# A nanobody against PurS, mutation by mutation

Our target is PurS from a Chloroflexota bacterium, a subunit of the purine biosynthesis enzyme phosphoribosylformylglycinamidine synthase. The site we are looking at spans a helix carrying Ser59, Lys60 and Arg63, a neighboring strand from Thr77 to Ile82, and nearby loops, including the terminal Asp84.

Here is the target: MSETYLAHIRVYFKPGIHDPESETISRALGRLGFDQIASLSAGKFFDVNIEAGDADDASKIARQMCDTLLANPVIETYSVEIVD

And here is our starting nanobody, numbered sequentially rather than by an antibody scheme: EVQLLESGGGLVQAGDSLRLSCAASGRTRGIETMGWFRQAPGKEREFVAAIDWVGGGTYYADSVKGRFTISRDNAKNTVYLQMNSLKPEDTAIYYCAASRVYSERTANLPSGYKYWGQGTQVTVSS

In silico complex, binder last:
Amino acid sequence: MSETYLAHIRVYFKPGIHDPESETISRALGRLGFDQIASLSAGKFFDVNIEAGDADDASKIARQMCDTLLANPVIETYSVEIVD
Amino acid sequence: EVQLLESGGGLVQAGDSLRLSCAASGRTRGIETMGWFRQAPGKEREFVAAIDWVGGGTYYADSVKGRFTISRDNAKNTVYLQMNSLKPEDTAIYYCAASRVYSERTANLPSGYKYWGQGTQVTVSS
Repeated sequence: MSETYLAHIRVYFKPGIHDPESETISRALGRLGFDQIASLSAGKFFDVNIEAGDADDASKIARQMCDTLLANPVIETYSVEIVD
Repeated sequence: EVQLLESGGGLVQAGDSLRLSCAASGRTRGIETMGWFRQAPGKEREFVAAIDWVGGGTYYADSVKGRFTISRDNAKNTVYLQMNSLKPEDTAIYYCAASRVYSERTANLPSGYKYWGQGTQVTVSS
């Protein structure tokens, strides 16, 4: 019937959107001597256990959560992976 | 693991059509995106087209929009690339790729894909 699927959801700022947290962290790391940083981005992640009929259904549900609440579609994008 | 097997490549003339297939086998549960990339001699591998395996949305490189169509057959775990109005510039090895991660950010990037086929040659003569 239905099974539980673990979804790994990550939420990021869209390309071109100002990301002050990442900029602050990157500057602080530079002051601490980490000059090797080519780029840095920060974001949110959610590990969600979803009851669904199969992995495709779990993915659809996870995407709906992102589209409805977990990501702001104006400034953020997201990724979904259903862990097998 | 996922194995990808491309087919349908060949030698054709400019203006002809060709259809590529990519069959996925092995642990195919959880595939989120499939795509096509190509590599011409002396050039880097470039994006051609991708399809959201779950939702059905499609993405195309500007150079192929209107000429190529990506599609899927979920029952056969197969993705297709219909290539119309072929040009000599389309000559390349075409690679199928798959990802377990849904992301619009990386759907057109090789780094967004973990599984790769061996490639199939497409040659378009004048």

Every structure is a computer prediction, and every effect comes from comparing how the modelled interfaces score, so nothing here is measured.

At the start, the nanobody's CDR1 pairs Arg27 with target Asp84, and Glu32 with target Ser59 and Arg63. CDR2 brings Asp52 to that same arginine and rests Val54 on the helix. CDR3 lays Val101, Tyr102 and Ser103 along the target strand. All mutations are in the nanobody, and each mutant is compared with the baseline, our best design up to that point.

## D52N

With D52N, predicted affinity decreases sharply. Asp52 in CDR2 forms a salt bridge with target Arg63, whereas the asparagine mutant cannot be placed reliably on the target. The amide keeps nearly the same shape but is neutral, which suggests that the charge matters.

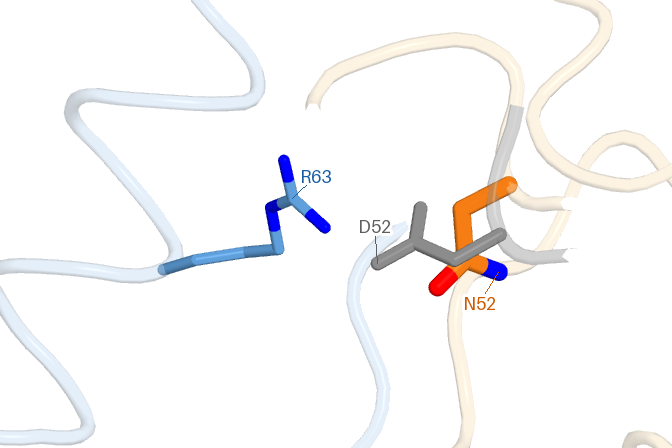
D52N beside target Arg63, with the old side chain gray, the new one orange and target residues blue. The close-ups each come from a single predicted structure, whose polar contacts are dashed; the text counts only contacts that most of the models share.

## R27T/Y102I

Computed binding goes far down for R27T/Y102I. In the baseline, Arg27 pairs with target Asp84, while Tyr102 lies against target Arg63 and Tyr78 and shares a backbone hydrogen bond with Val80. The mutant has no dependable binding mode. Losing either the charge or the ring could be responsible.

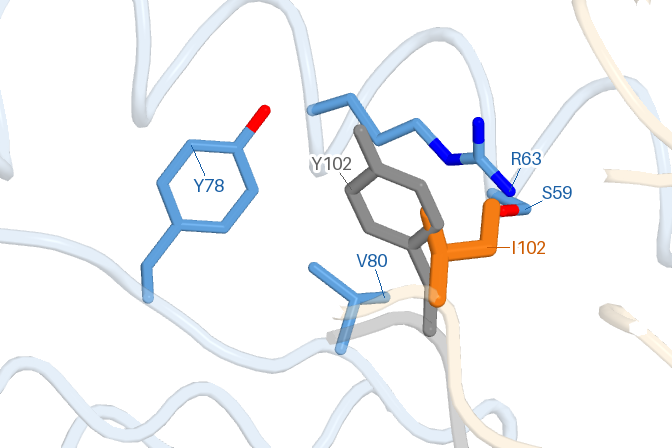
Y102I laid onto the baseline pose, near target Ser59, Arg63, Tyr78 and Val80.

## D52L/V54D

D52L/V54D brings a large decrease in predicted affinity, and the complex becomes uncertain. Leucine cannot replace the salt bridge to target Arg63. Meanwhile Val54, which sits against target Asp56, Lys60 and Arg63, becomes an acid that Asp56 might repel. Moving the negative charge along CDR2 evidently offers no rescue here.

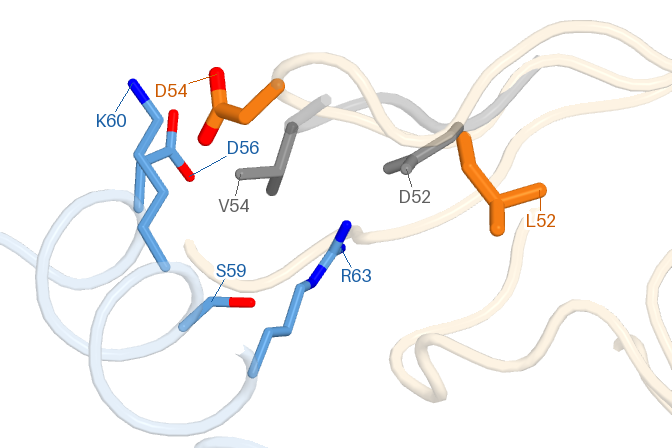
V54D and D52L laid onto the baseline pose, by target Asp56, Ser59, Lys60 and Arg63.

## R27V/E32D

Next is R27V/E32D, and computed binding goes down steeply. Val27 only grazes target Asp84, where arginine makes a salt bridge. Asp32 keeps the glutamate's hydrogen bond to target Ser59 and salt bridge to Arg63. The visible loss is at position 27, but the shorter acid may also carry a cost.

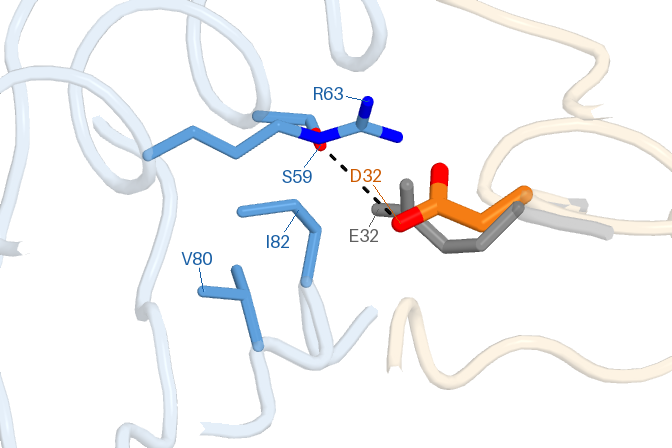
E32D among target Ser59, Arg63, Val80 and Ile82.

## E32Y/G55D

For E32Y/G55D, predicted affinity decreases greatly. A bulky neutral ring replaces the glutamate that engages target Ser59 and Arg63, and an acid replaces a CDR2 glycine that only brushes Arg63. No trustworthy complex emerges. Losing the glutamate is a plausible cause, though we cannot separate the two mutations.

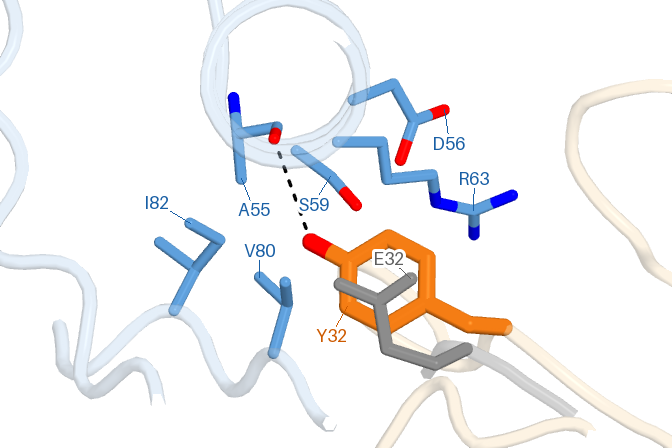
E32Y with target Ala55, Asp56, Ser59, Arg63, Val80 and Ile82.

## G55L

G55L leaves computed binding about where it is. The glycine hardly meets target Arg63, and the leucine reaches over to lie against target Lys60. So there is room for a side chain, but the new contact brings no clear benefit, and we keep Gly55.

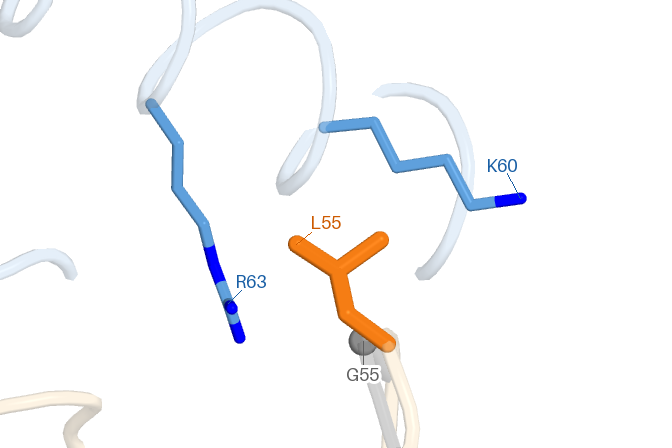
G55L next to target Lys60 and Arg63.

## G30T

With G30T, predicted affinity increases. Gly30 in CDR1 has only a glancing contact with target Ala55, while threonine settles against target Ile82 and Asp84. Its small side chain, part methyl and part hydroxyl, seems well suited to a spot between a hydrophobic residue and an acid. This mutant becomes the baseline.

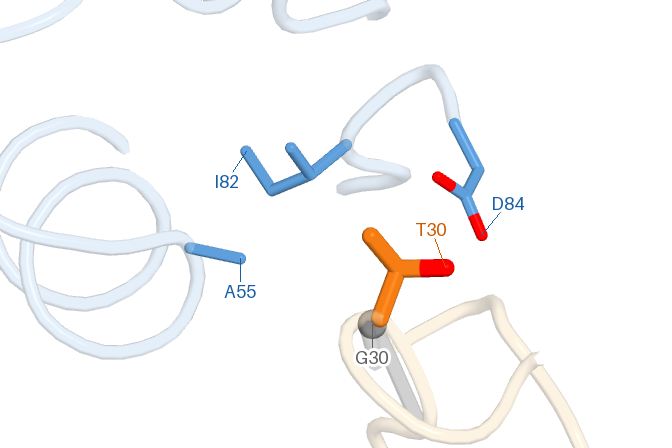
G30T near target Ala55, Ile82 and Asp84.

## D52N/Y102N

Computed binding goes down heavily with D52N/Y102N, and the nanobody's placement is unresolved. Target Arg63 loses both its Asp52 partner and the Tyr102 ring, which also contacts target Tyr78. Since D52N alone is already very costly, we learn little about asparagine at 102.

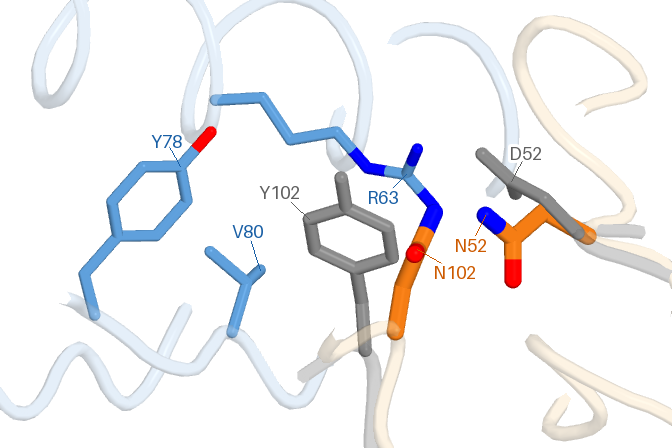
Y102N and D52N laid onto the baseline pose, with target Arg63, Tyr78 and Val80.

## D52G/R100S

D52G/R100S also decreases predicted affinity by a wide margin. It removes the charges behind the salt bridges from Asp52 to target Arg63 and from CDR3's Arg100 to target Asp84. The mutant finds no convincing position, and the role of Arg100 remains entangled with that of Asp52.

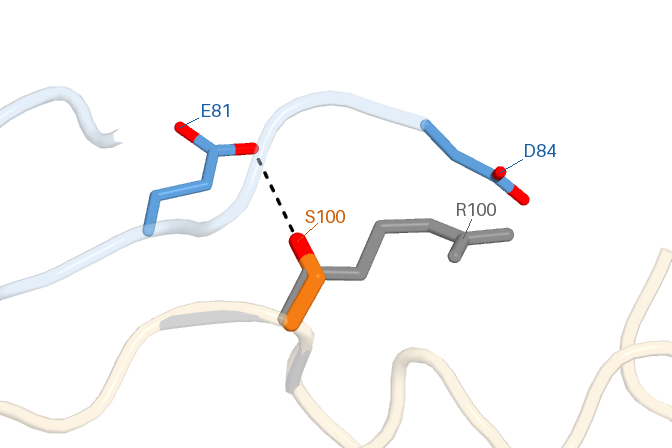
R100S beside target Glu81 and Asp84.

## Y102F/S103D

For Y102F/S103D, computed binding is essentially unchanged. Phenylalanine preserves the contacts with target Arg63 and Tyr78 and the backbone bond to Val80, so the tyrosine hydroxyl looks dispensable here. Asp103 rests on target Ser79 as serine does, and nanobody Arg105 gains a contact with target Thr77. Neither mutation is carried forward.

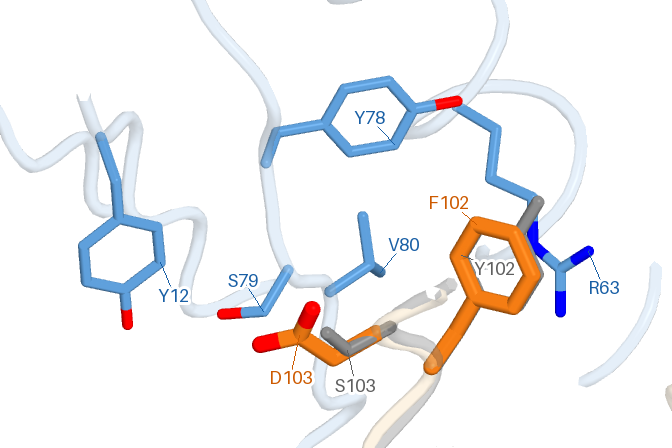
Y102F and S103D with target Tyr12, Arg63, Tyr78, Ser79 and Val80.

## G55P

Predicted affinity decreases with G55P. Proline, like glycine, scarcely reaches target Arg63, but its neighbor Val54 stops nestling against Ser59 and Arg63. New hydrogen bonds, from the Val54 backbone to target Arg63 and from Arg27 to the target Asp84 backbone, do not compensate. Since leucine is tolerated, proline's rigid backbone is a likelier problem than size.

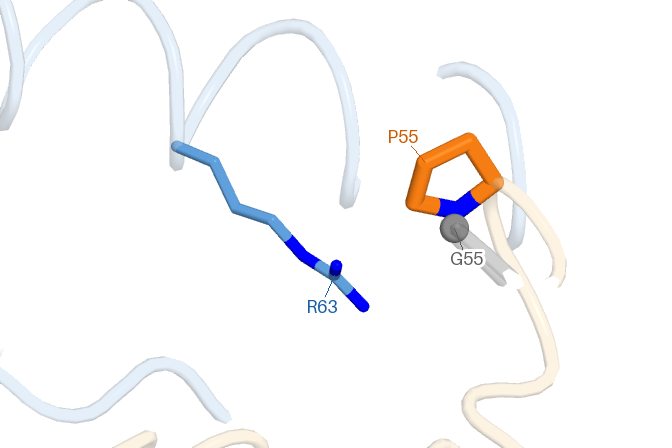
G55P near target Arg63.

## S103N/R105Y

With S103N/R105Y, computed binding goes up. Asn103 keeps serine's contact with target Ser79 and adds hydrogen bonds to target Tyr12, Thr77 and the Tyr78 backbone. At 105, arginine lies against target Tyr12 and Pro15, whereas tyrosine covers Lys14, Pro15 and Thr77. The amide's bonds and the ring's broad face may both help. Both join G30T in the baseline.

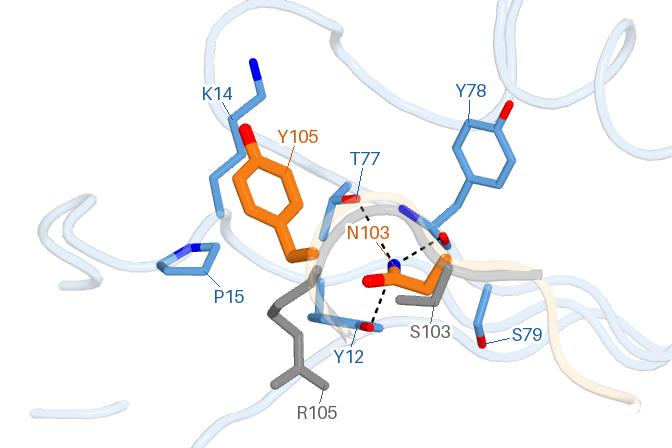
S103N and R105Y with target Tyr12, Lys14, Pro15, Thr77, Tyr78 and Ser79.

## E32D/Y102F

E32D/Y102F produces a steep decrease in predicted affinity. The contacts do not explain it: Asp32 still engages target Ser59 and Arg63, and Phe102 retains the tyrosine's partners. Y102F is tolerated alongside S103D, while both mutants containing E32D fare badly. That casts suspicion on the shorter acid, although it is never tested alone.

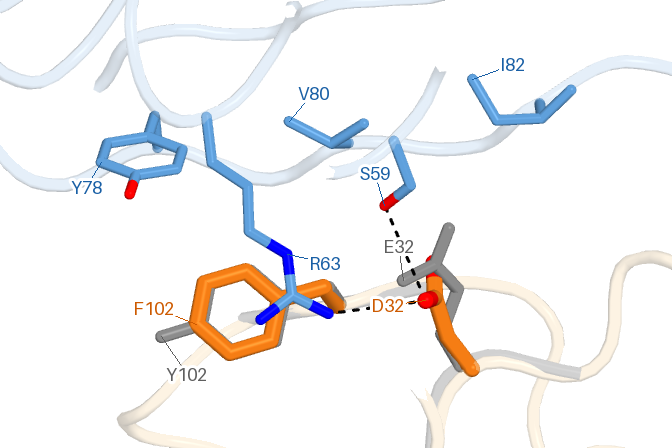
Y102F and E32D with target Ser59, Arg63, Tyr78, Val80 and Ile82.

## D52A/V101I

Computed binding goes down for D52A/V101I. Ile101 contacts target Glu81 just as valine does, but Ala52 has little contact with target Arg63. Nanobody Glu32 loses its salt bridge to that arginine too, and Val54 trades its close fit against target Ser59 and Arg63 for a backbone hydrogen bond to Arg63. Asp52 may therefore help organize this patch. Why the decrease is milder than for D52N is unclear.

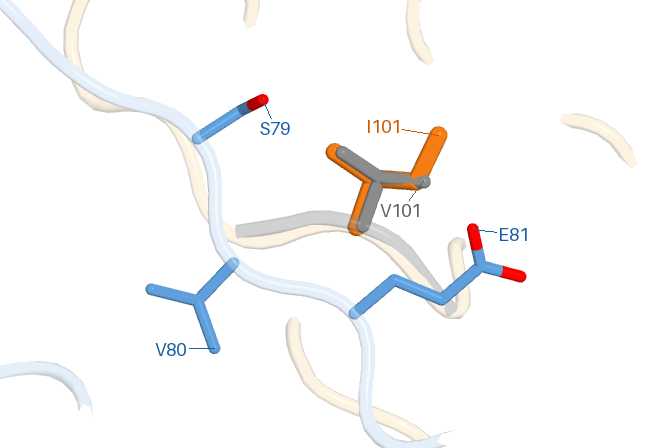
V101I beside target Ser79, Val80 and Glu81.

## D52T/V101T

With D52T/V101T, we see a large decrease in predicted affinity and no reliable docking arrangement. Thr52 lacks the charge to pair with target Arg63, and Thr101 puts a hydroxyl on the branched side chain that meets target Glu81. The missing acid could account for this, so threonine at 101 remains an open question.

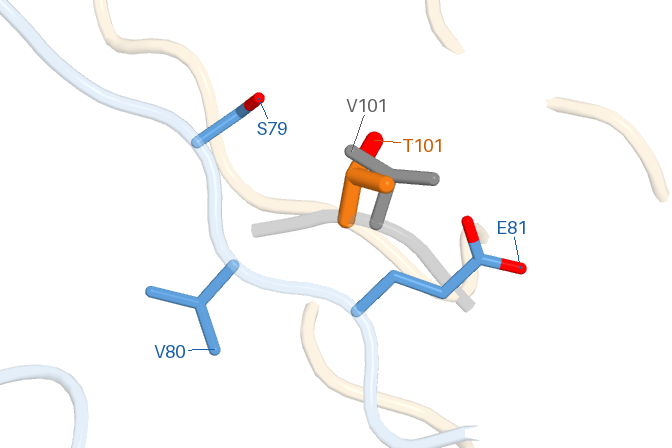
V101T near target Ser79, Val80 and Glu81.

## R29I/Y105G

R29I/Y105G sends computed binding far down. Arg29 in CDR1 lies against target Asp84, and Tyr105 against target Lys14, Pro15 and Thr77; neither replacement maintains any contact. Nanobody Thr30 also leaves Asp84, and Asn103 loses its hydrogen bonds to target Thr77 and Tyr78. Both ends of the interface appear to loosen together.

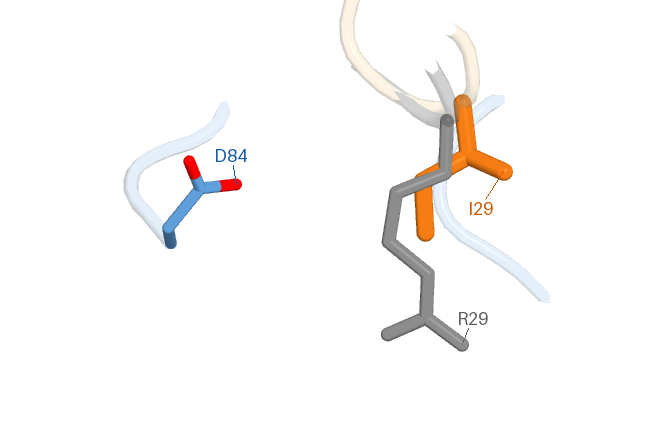
R29I beside target Asp84.

## D52Y/Y105P

Predicted affinity decreases drastically for D52Y/Y105P, and the binding mode is left in doubt. Tyrosine removes the charge facing target Arg63. Proline removes the ring covering target Lys14, Pro15 and Thr77, and may also constrain CDR3. Either could be damaging.

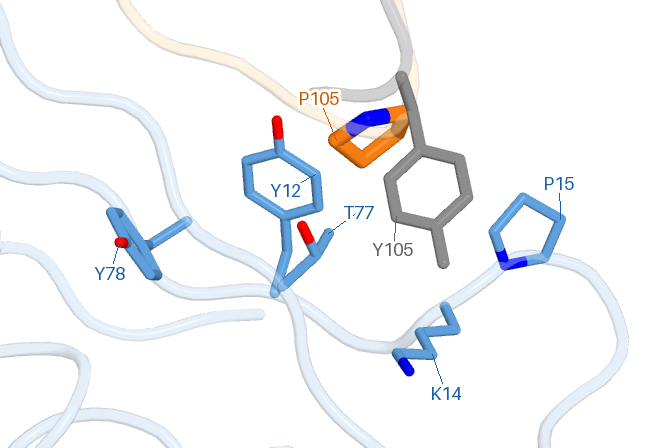
Y105P with target Tyr12, Lys14, Pro15, Thr77 and Tyr78.

## N103Y/N108S

With N103Y/N108S, predicted affinity increases. Tyr103 keeps the contact with target Ser79 but gives up asparagine's hydrogen bonds to Tyr12, Thr77 and Tyr78. Nanobody Glu104 now hydrogen-bonds to target Thr77, lies against Tyr78 and pairs with its backbone. Position 108 has no lasting target contact before or after. CDR3 seems to sit better along the strand, though we cannot say which mutation is responsible. Both enter the baseline.

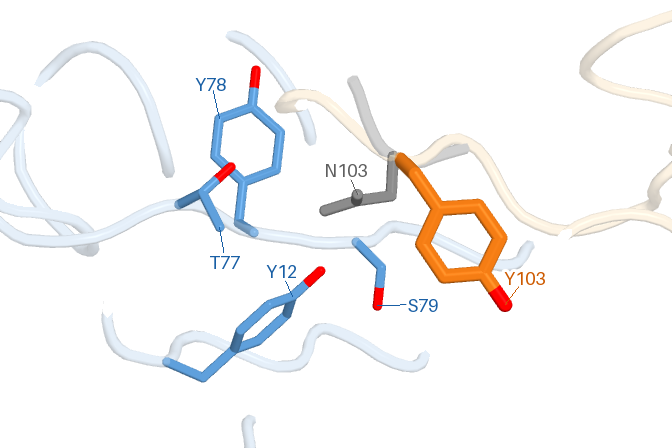
N103Y with target Tyr12, Thr77, Tyr78 and Ser79.

## T30I

For T30I, computed binding goes down. Threonine touches target Ile82 and Asp84, while isoleucine keeps only Asp84, and a new salt bridge from nanobody Arg100 to target Glu81 does not offset the change. With glycine apparently too small, isoleucine may be too bulky or too nonpolar. We keep Thr30.

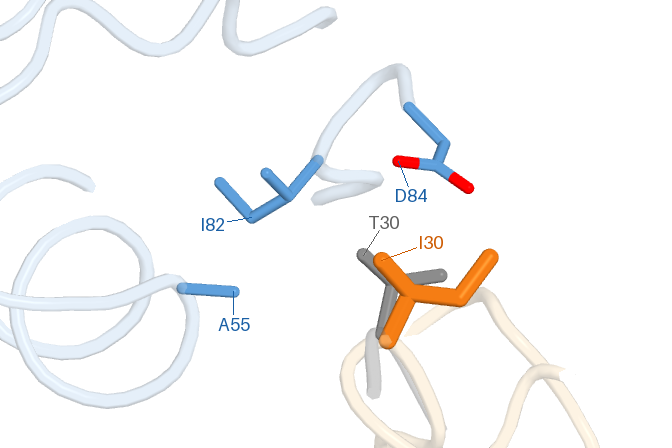
T30I near target Ala55, Ile82 and Asp84.

## The best design, and what PurS asks of a binder

Our best design carries G30T/S103Y/R105Y/N108S. Its interface is modelled with confidence, and its predicted affinity is far above that of the start.

Its sequence is: EVQLLESGGGLVQAGDSLRLSCAASGRTRTIETMGWFRQAPGKEREFVAAIDWVGGGTYYADSVKGRFTISRDNAKNTVYLQMNSLKPEDTAIYYCAASRVYYEYTASLPSGYKYWGQGTQVTVSS

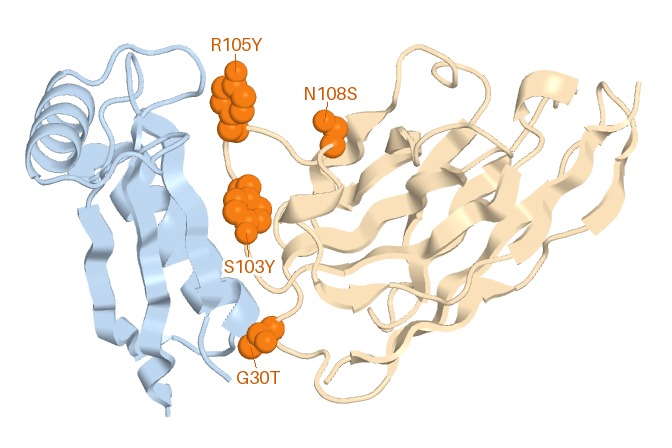
The whole final complex, with the target pale blue, the nanobody pale orange and side chains that differ from the start as orange spheres.

At the helix, the predictions favor nanobody Asp52 and Glu32 flanking target Arg63, with Val54 resting alongside. The case for Asp52 is strongest, since every mutant that replaces it loses ground. Glutamate looks safer than aspartate at 32, and position 55 accepts glycine or leucine.

Around target Asp84, they favor a small, partly polar threonine at 30 that also reaches target Ile82. Nanobody Arg27, Arg29 and Arg100 all form salt bridges with Asp84 in the final model, although none is tested alone.

Along the strand, they favor Val101 against target Glu81, an aromatic ring at 102, and backbone hydrogen bonds from positions 102 and 104 to target Val80 and Tyr78. Tyrosines at 103 and 105, each introduced with a second mutation, cover target Ser79 and the patch around Pro15.

The predictions argue against stripping the charges that face target Arg63 and Asp84, against proline at 55 or isoleucine at 30, and, more tentatively, against removing the rings at 102 and 105.